Substitutions in a minibinder against a glutathione synthase family protein

A tryptophan, with an arginine right beside it, marked the site we considered. The pair sat in a loop near the C-terminal helices of our target, a Bacillus mycoides protein annotated as glutathione synthase S6 modification.

The target sequence: MLSFLSDKIQEKGYIVQQFISCQMKSGHVYDFRLHVQRNGEGNWVITSIFPRIGPLGSVVSNMASGGYSTYLDIFLKTEFDNDWYNIQRYLERFAVSFSNHFNSLYKDVLFDELGIDVGIDKNQKLWLFEVNWRPGVPNIFNLELDVARNLVHYARYLADKHK

The starting minibinder, 86 residues long: MKKLFLKYLKESDDDDDFEDIDEDDGEEDIFFSKDNFSFKRAAERYLYKFARFGRLAKKRGYENKELLEEAIDILDLLDREAEKEN

Predicted starting complex, target first:
């Protein structure tokens, strides 16, 4: 039986992924966008972390599909209660550590920003859903300025390094 | 490059309505090679990125004149260095 399923999947070119759905107490599906950038010293830093909350009944939570966001600390306190700060620190440590690791896997490429989509399950385990190397600009709470500052300072770093 | 940058600051409000939307993977990605850095590719990448930010910041009222002027200076630097590569 397992051999038969493996043959069918490879023959048709399907990709089988573990389905993980993170839901708020309200039932809305959500994930976290970790926006990371290289700064003016060429180092990965966290520009922002924010939840993306899908409409009720949706299986997707991105903004283009009608999702919304809120302040991270308010979201975490609501959904994880007293664990909220530990979850925040977990997301922060993952964002930087993963970005360094991800770029090390692509020896010929120098990434300058990543949009990393993750979830935290009920056992507080982190799940990686997606990595985007052309992330949108987060426009919540003046995050655009922080994104731009890192972008400009890294571009200057690159120009100075290679001229 | 400054004139092109200022032109892009004015042109595309509709794309900015999808703020926080990842770009389509169907476009050619402009990555920096670790072994073969290109000032031309850097100028192209950051022209696009700085212009998108500038339009968004203007729309939201978060303009930072000092940062905008720094962005223009860097674009001019990248363009001058790209001409030396030719």
């Amino acid at each position: 039986m397992l051999s038969f399923l493996s043959d069918k999947i490879q023959e048709k070119g399907y990709i089988v992924q573990q389905f993980i759905s993170c839901q708020m107490k309200s039932g809305h599906v959500y994930d976290f966008r970790l926006h990371v950038q290289r700064n003016g010293e060429g180092n990965w830093v966290i520009t922002s972390i924010f939840p993306r909350i899908g409409p009720l009944g949706s299986v997707v939570s991105n903004m283009a599909s009608g999702g919304y966001s809120t302040y991270l600390d308010i979201f975490l306190k609501t959904e994880f209660d007293n664990d909220w700060y530990n979850i925040q620190r977990y997301l922060e440590r993952f964002a930087v550590s993963f970005s360094n690791h991800f770029n090390s896997l692509y020896k010929d490429v120098l990434f300058d920003e990543l949009g990393i989509d993750v979830g935290i399950d009920k056992n507080q385990k982190l799940w990686l859903f997606e990595v985007n190397w052309r992330p949108g600009v987060p426009n919540i709470f003046n995050l655009e300025l922080d994104v731009a500052r890192n972008l400009v300072h890294y571009a200057r770093y690159l120009a100075d390094k290679h001229k | 490059m400054k004139k092109l940058f200022l032109k892009y600051l004015k042109e595309s409000d509709d794309d900015d309505d999808f703020e926080d939307i990842d770009e389509d993977d169907g476009e050619e990605d402009i990555f920096f090679s670790k072994d073969n850095f290109s000032f031309k590719r850097a100028a192209e990448r950051y022209l696009y990125k700085f212009a998108r930010f500038g339009r968004l910041a203007k729309k939201r009222g978060y303009e930072n004149k000092e940062l905008l002027e720094e962005a223009i200076d860097i674009l001019d630097l990248l363009d001058r260095e790209a001409e030396k590569e030719n």

The binder laid an acidic loop beside the target's Trp133 and Arg134, and set its third and fourth helices against the target's helical surface. No one measured binding here; every structure and every outcome came from a computational prediction. Each mutant was built on the baseline, meaning the best design up to that point, and compared with it.

1. The entry for F32L listed its predicted effect on binding as favorable. In the binder's loop, Phe32 had made a backbone hydrogen bond with target Leu110 and rested against both Leu110 and Leu158. Leucine kept everything except the Leu158 contact, while nearby binder Lys34 gained a hydrogen bond to the backbone of target Tyr106. Perhaps the smaller side chain let the loop settle, though the contacts did not establish that. F32L entered the baseline.

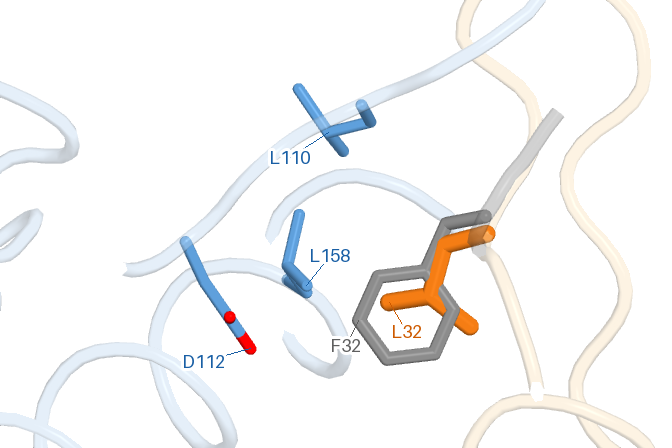
F32L, with the old side chain in gray, the new one in orange, and target Leu110, Asp112 and Leu158 in blue. Here and below, any dashes link polar atoms that lie close in one sampled model; the text follows the consensus of the predictions, so the two can differ.

2. The computed verdict on D29K was essentially unchanged binding. Binder Asp29, in the same loop, had leaned on target Arg134, whereas lysine found no lasting partner. We might have expected a penalty for reversing a charge near an arginine, but a flexible lysine could presumably point away. The baseline stood.

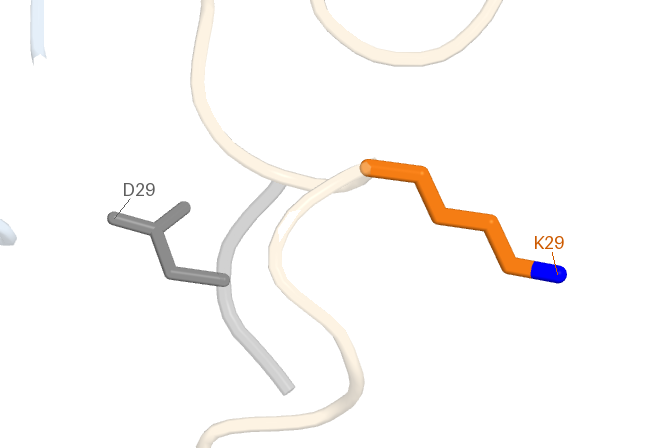
D29K, with the old binder laid onto the new pose and no target residue near enough to draw.

3. As for G26P, it was predicted to bind much like the baseline. Neither glycine nor proline at this loop position held on to the target. Elsewhere, binder Asp22 lost its salt bridge to target Arg33, while binder Asp17 and Phe18 reached target Val137. The stiffer loop seemingly traded one set of contacts for another, and proline was not kept.

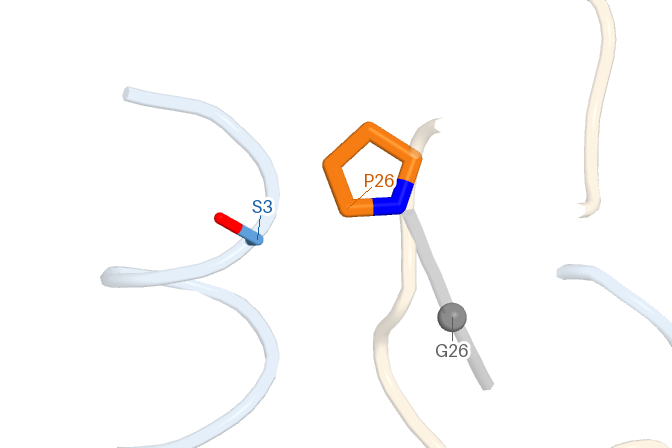
G26P, with the old binder laid onto the new pose and target Ser3 drawn.

4. With mutant K49Y, modelled binding was preserved. Lys49, on the binder's third helix, had formed a salt bridge with target Glu113 and lain against Leu151. Tyrosine only grazed those residues and target Arg134. That salt bridge therefore appeared dispensable, but the ring offered no advantage, so lysine stayed.

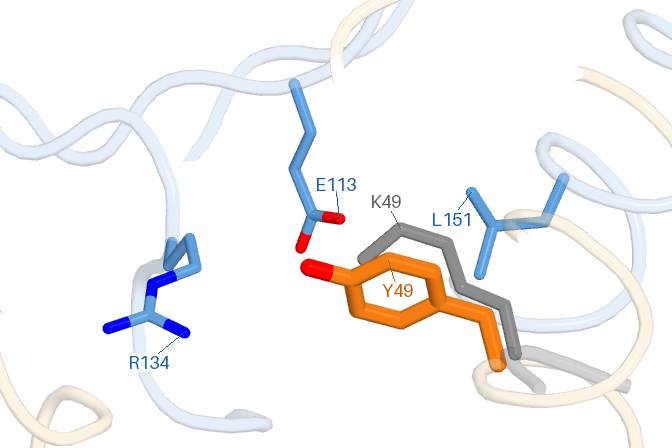
K49Y beside target Glu113, Arg134 and Leu151.

5. The F39M variant probably bound about equally, by the prediction. On the binder's third helix, methionine met the same target residues as phenylalanine had: Ala159, His162 and Lys163. A flexible nonpolar chain seemed to cover this end of the target helix as well as a ring did. We kept the baseline.

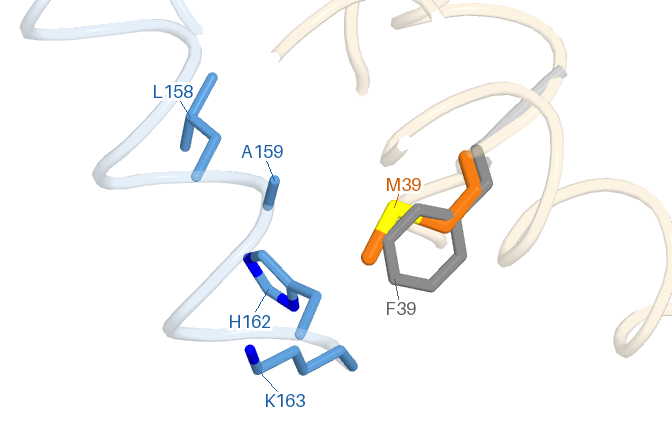
F39M with target Leu158, Ala159, His162 and Lys163.

6. The entry for D22E/F53S showed practically no predicted effect on binding. Binder Asp22 had made a salt bridge to target Arg33 and hydrogen bonds to Asn132 and the Gly136 backbone; the longer glutamate lost these and merely brushed the target loop. On the third helix, binder Phe53 had covered target Val137, Val147, Ala148 and Leu151, of which serine reached only Ala148. The contacts did not explain why so much could go at so little cost. Neither substitution was retained.

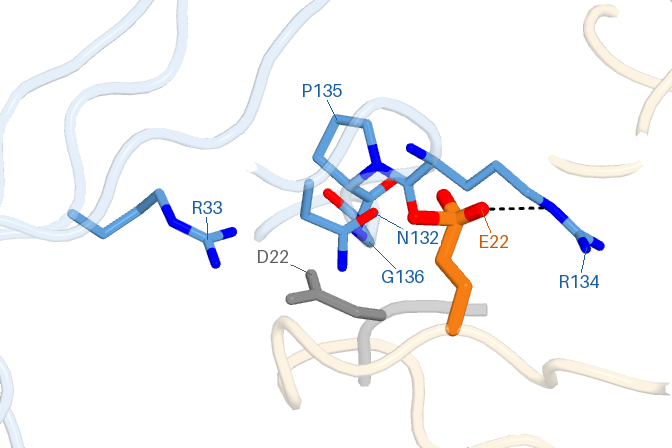
D22E with target Arg33, Asn132, Arg134, Pro135 and Gly136.

7. For F53Y/R60K, the computed verdict was little change in binding. Binder Tyr53 kept the phenylalanine's nonpolar contacts, and its hydroxyl allowed a hydrogen bond to target Glu113. Farther along that helix, Arg60 had hydrogen-bonded to target Asn139 and formed a salt bridge with Glu144, whereas lysine simply rested against Glu144. Gain and loss may have cancelled, or both may have been minor. The baseline remained.

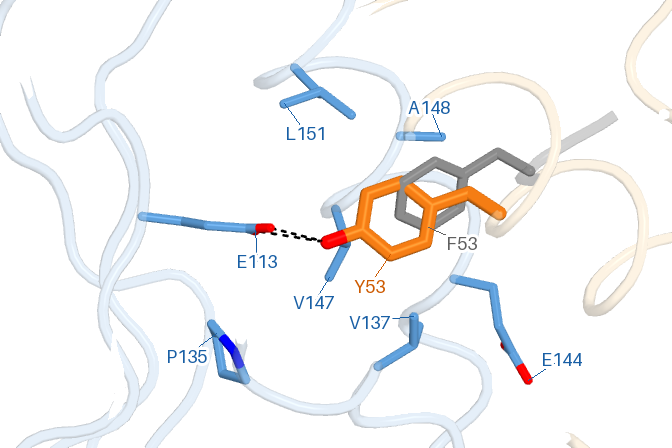
F53Y among target Glu113, Val137, Val147, Ala148 and Leu151.

8. Regarding E19A/E81Q, the prediction was binding on a par with the baseline. Binder Glu19 had hydrogen-bonded to target Val137 backbone to backbone, which alanine did just as readily. On the binder's fourth helix, Glu81 had lain against target Lys163, and glutamine hardly reached it. Neither negative charge seemed essential, and the pair was set aside.

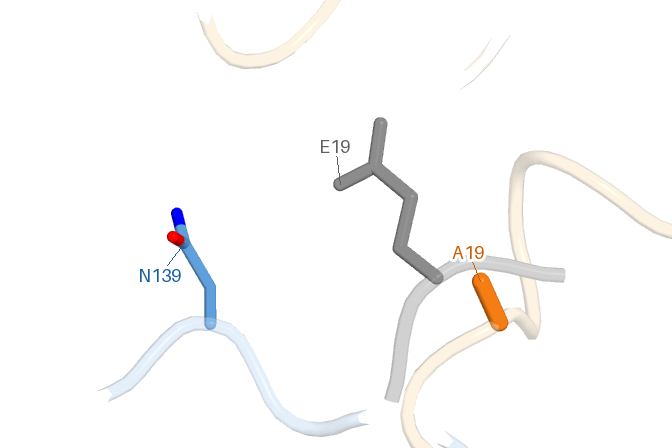
E19A near target Asn139.

9. Mutant F18L/I21W left the expected binding about where it was. In the binder's loop, Phe18 had had no stable partner, and leucine only skimmed target Val137. Binder Ile21 had grazed target Gly136, while tryptophan reached target Ala64. The large ring found a new surface, but the pair brought no net benefit and was dropped.

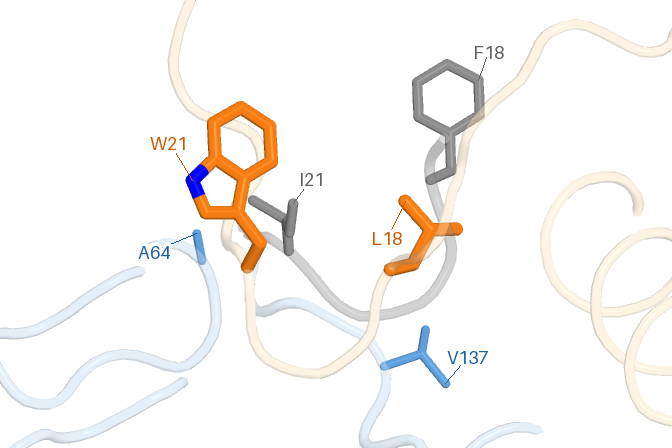
I21W and F18L with target Ala64 and Val137.

10. The F18V/F31M variant was predicted to bind roughly as well as the baseline. Binder position 18 stayed clear of the target with either side chain. Binder Phe31, also in the loop, had sat against target Val109 and Trp133, and methionine moved to Phe111. This hydrophobic cluster apparently accepted more than one nonpolar shape. Neither change went forward.

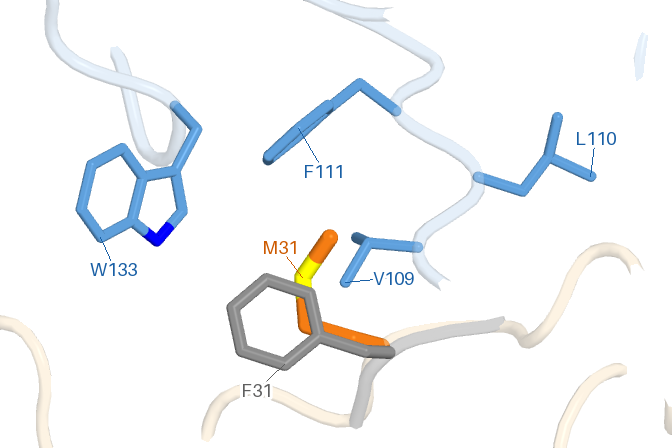
F31M with target Val109, Leu110, Phe111 and Trp133.

11. The entry for F31M/F50K listed its predicted effect on binding as strongly unfavorable. Binder Met31 still touched target Val109, Phe111 and Trp133. But Phe50, on the binder's third helix, had covered target Leu151, Val152 and Ala155, and lysine made no lasting contact. The pose shifted, and binder Asp22 lost target Arg33 and Asn132. Since F31M had been tolerated in the previous mutant, suspicion fell on F50K, although it was never tried alone. A charged side chain was presumably a poor match for so nonpolar a patch. The mutant was rejected.

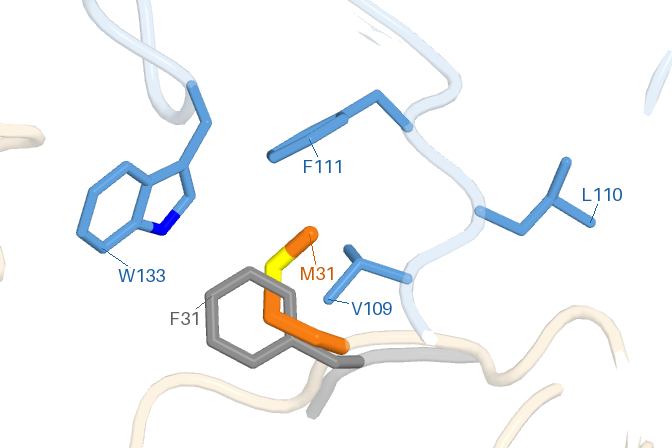
F31M in this mutant, with target Val109, Leu110, Phe111 and Trp133.

12. The modelled verdict on R45Y/F53L was about the same binding. On the binder's third helix, Arg45 had formed a salt bridge with target Asp112. Tyrosine hydrogen-bonded to that aspartate instead, and binder Lys49 picked up a salt bridge to it, which may have compensated. Binder Leu53 kept target Ala148 and Leu151 but lost Val137 and Val147. The baseline was left alone.

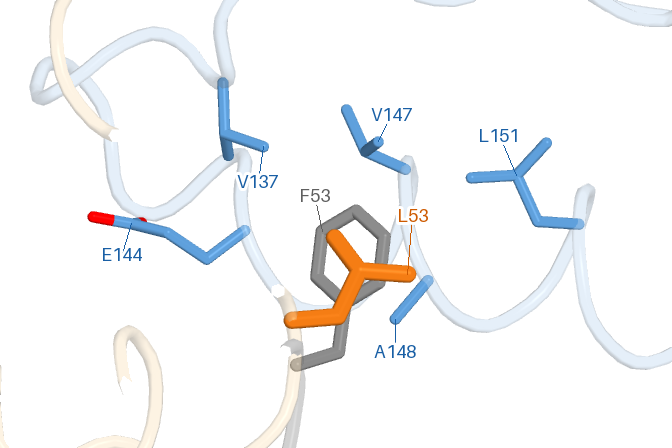
F53L with target Val137, Glu144, Val147, Ala148 and Leu151.

13. As for I74W, it was predicted to bind the target far more loosely. Ile74, on the binder's fourth helix, had fitted against target Val152, Ala155 and Arg156. Tryptophan kept Arg156 and reached Ala159, but left Val152 and Ala155, both of which binder Phe50 also touched. The ring was probably too bulky for this close meeting of helices, so hydrophobicity alone was not enough. Isoleucine stayed.

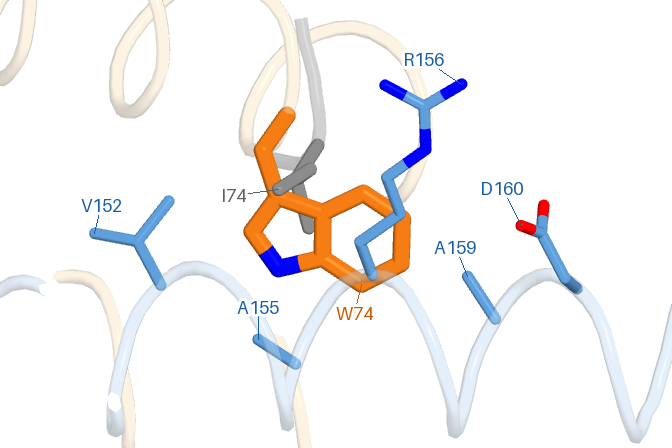
I74W against target Val152, Ala155, Arg156, Ala159 and Asp160.

14. In mutant E19D, computed binding was preserved. The shorter acid lost the backbone hydrogen bond from binder Glu19 to target Val137, and only brushed Val137 and Asn139. Together with the earlier alanine, this suggested that little depended on this loop position. It remained glutamate.

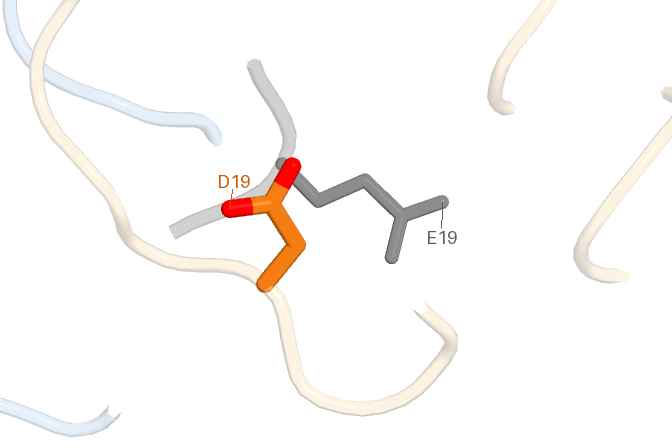
E19D, with the old binder laid onto the new pose and no target residue within drawing range.

15. The L56V/R60N variant was predicted to bind better. On the binder's third helix, Leu56 had touched target Val137, and valine lay against Phe141 and Glu144 instead. Binder Asn60 gave up the arginine's bonds to target Asn139 and Glu144 and also met Phe141. So did binder Tyr62, while binder Phe53 shifted toward target Leu145. The shorter side chains plausibly made room for the target's phenylalanine, though neither could be credited separately. Both were carried forward.

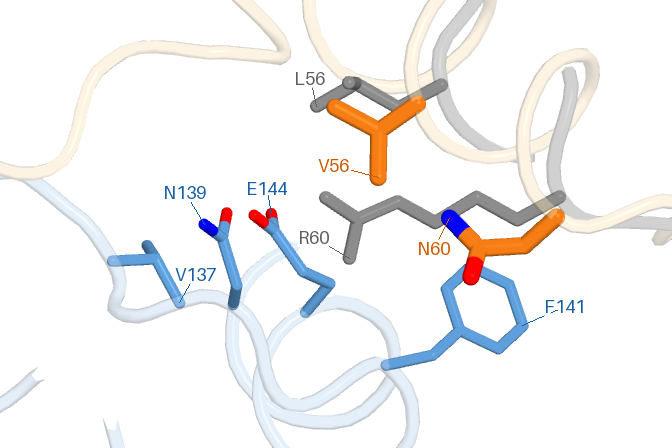
R60N and L56V with target Val137, Asn139, Phe141 and Glu144.

The best design overall was F32L/L56V/R60N, with a confidently modelled interface and better predicted binding than the start.

Its sequence: MKKLFLKYLKESDDDDDFEDIDEDDGEEDIFLSKDNFSFKRAAERYLYKFARFGRVAKKNGYENKELLEEAIDILDLLDREAEKEN

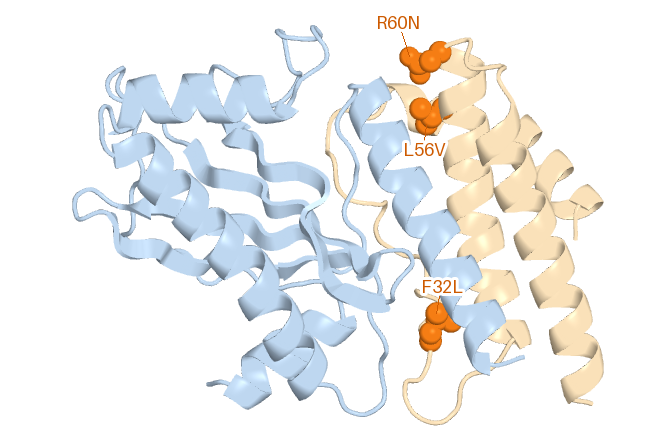
The final complex, with the target in pale blue, the binder in pale orange, and side chains that differ from the start as orange spheres.

So what did this target want? The predictions favored, above all, well-fitted nonpolar side chains on target Leu151, Val152 and Ala155: phenylalanine at binder position 50 and a compact isoleucine at 74. They also favored the shorter pair Val56 and Asn60 around target Phe141. In the binder's loop, they preferred leucine to phenylalanine at 32, with its backbone bonded to target Leu110, and accepted phenylalanine or methionine at 31, beside the target's Trp133 cluster.

Binder position 53 tolerated varied side chains, and changes in the acidic loop or to the salt bridges at 22, 45 and 49 made little predicted difference. The things to avoid were excess bulk at binder position 74 and, most likely, a charge at 50.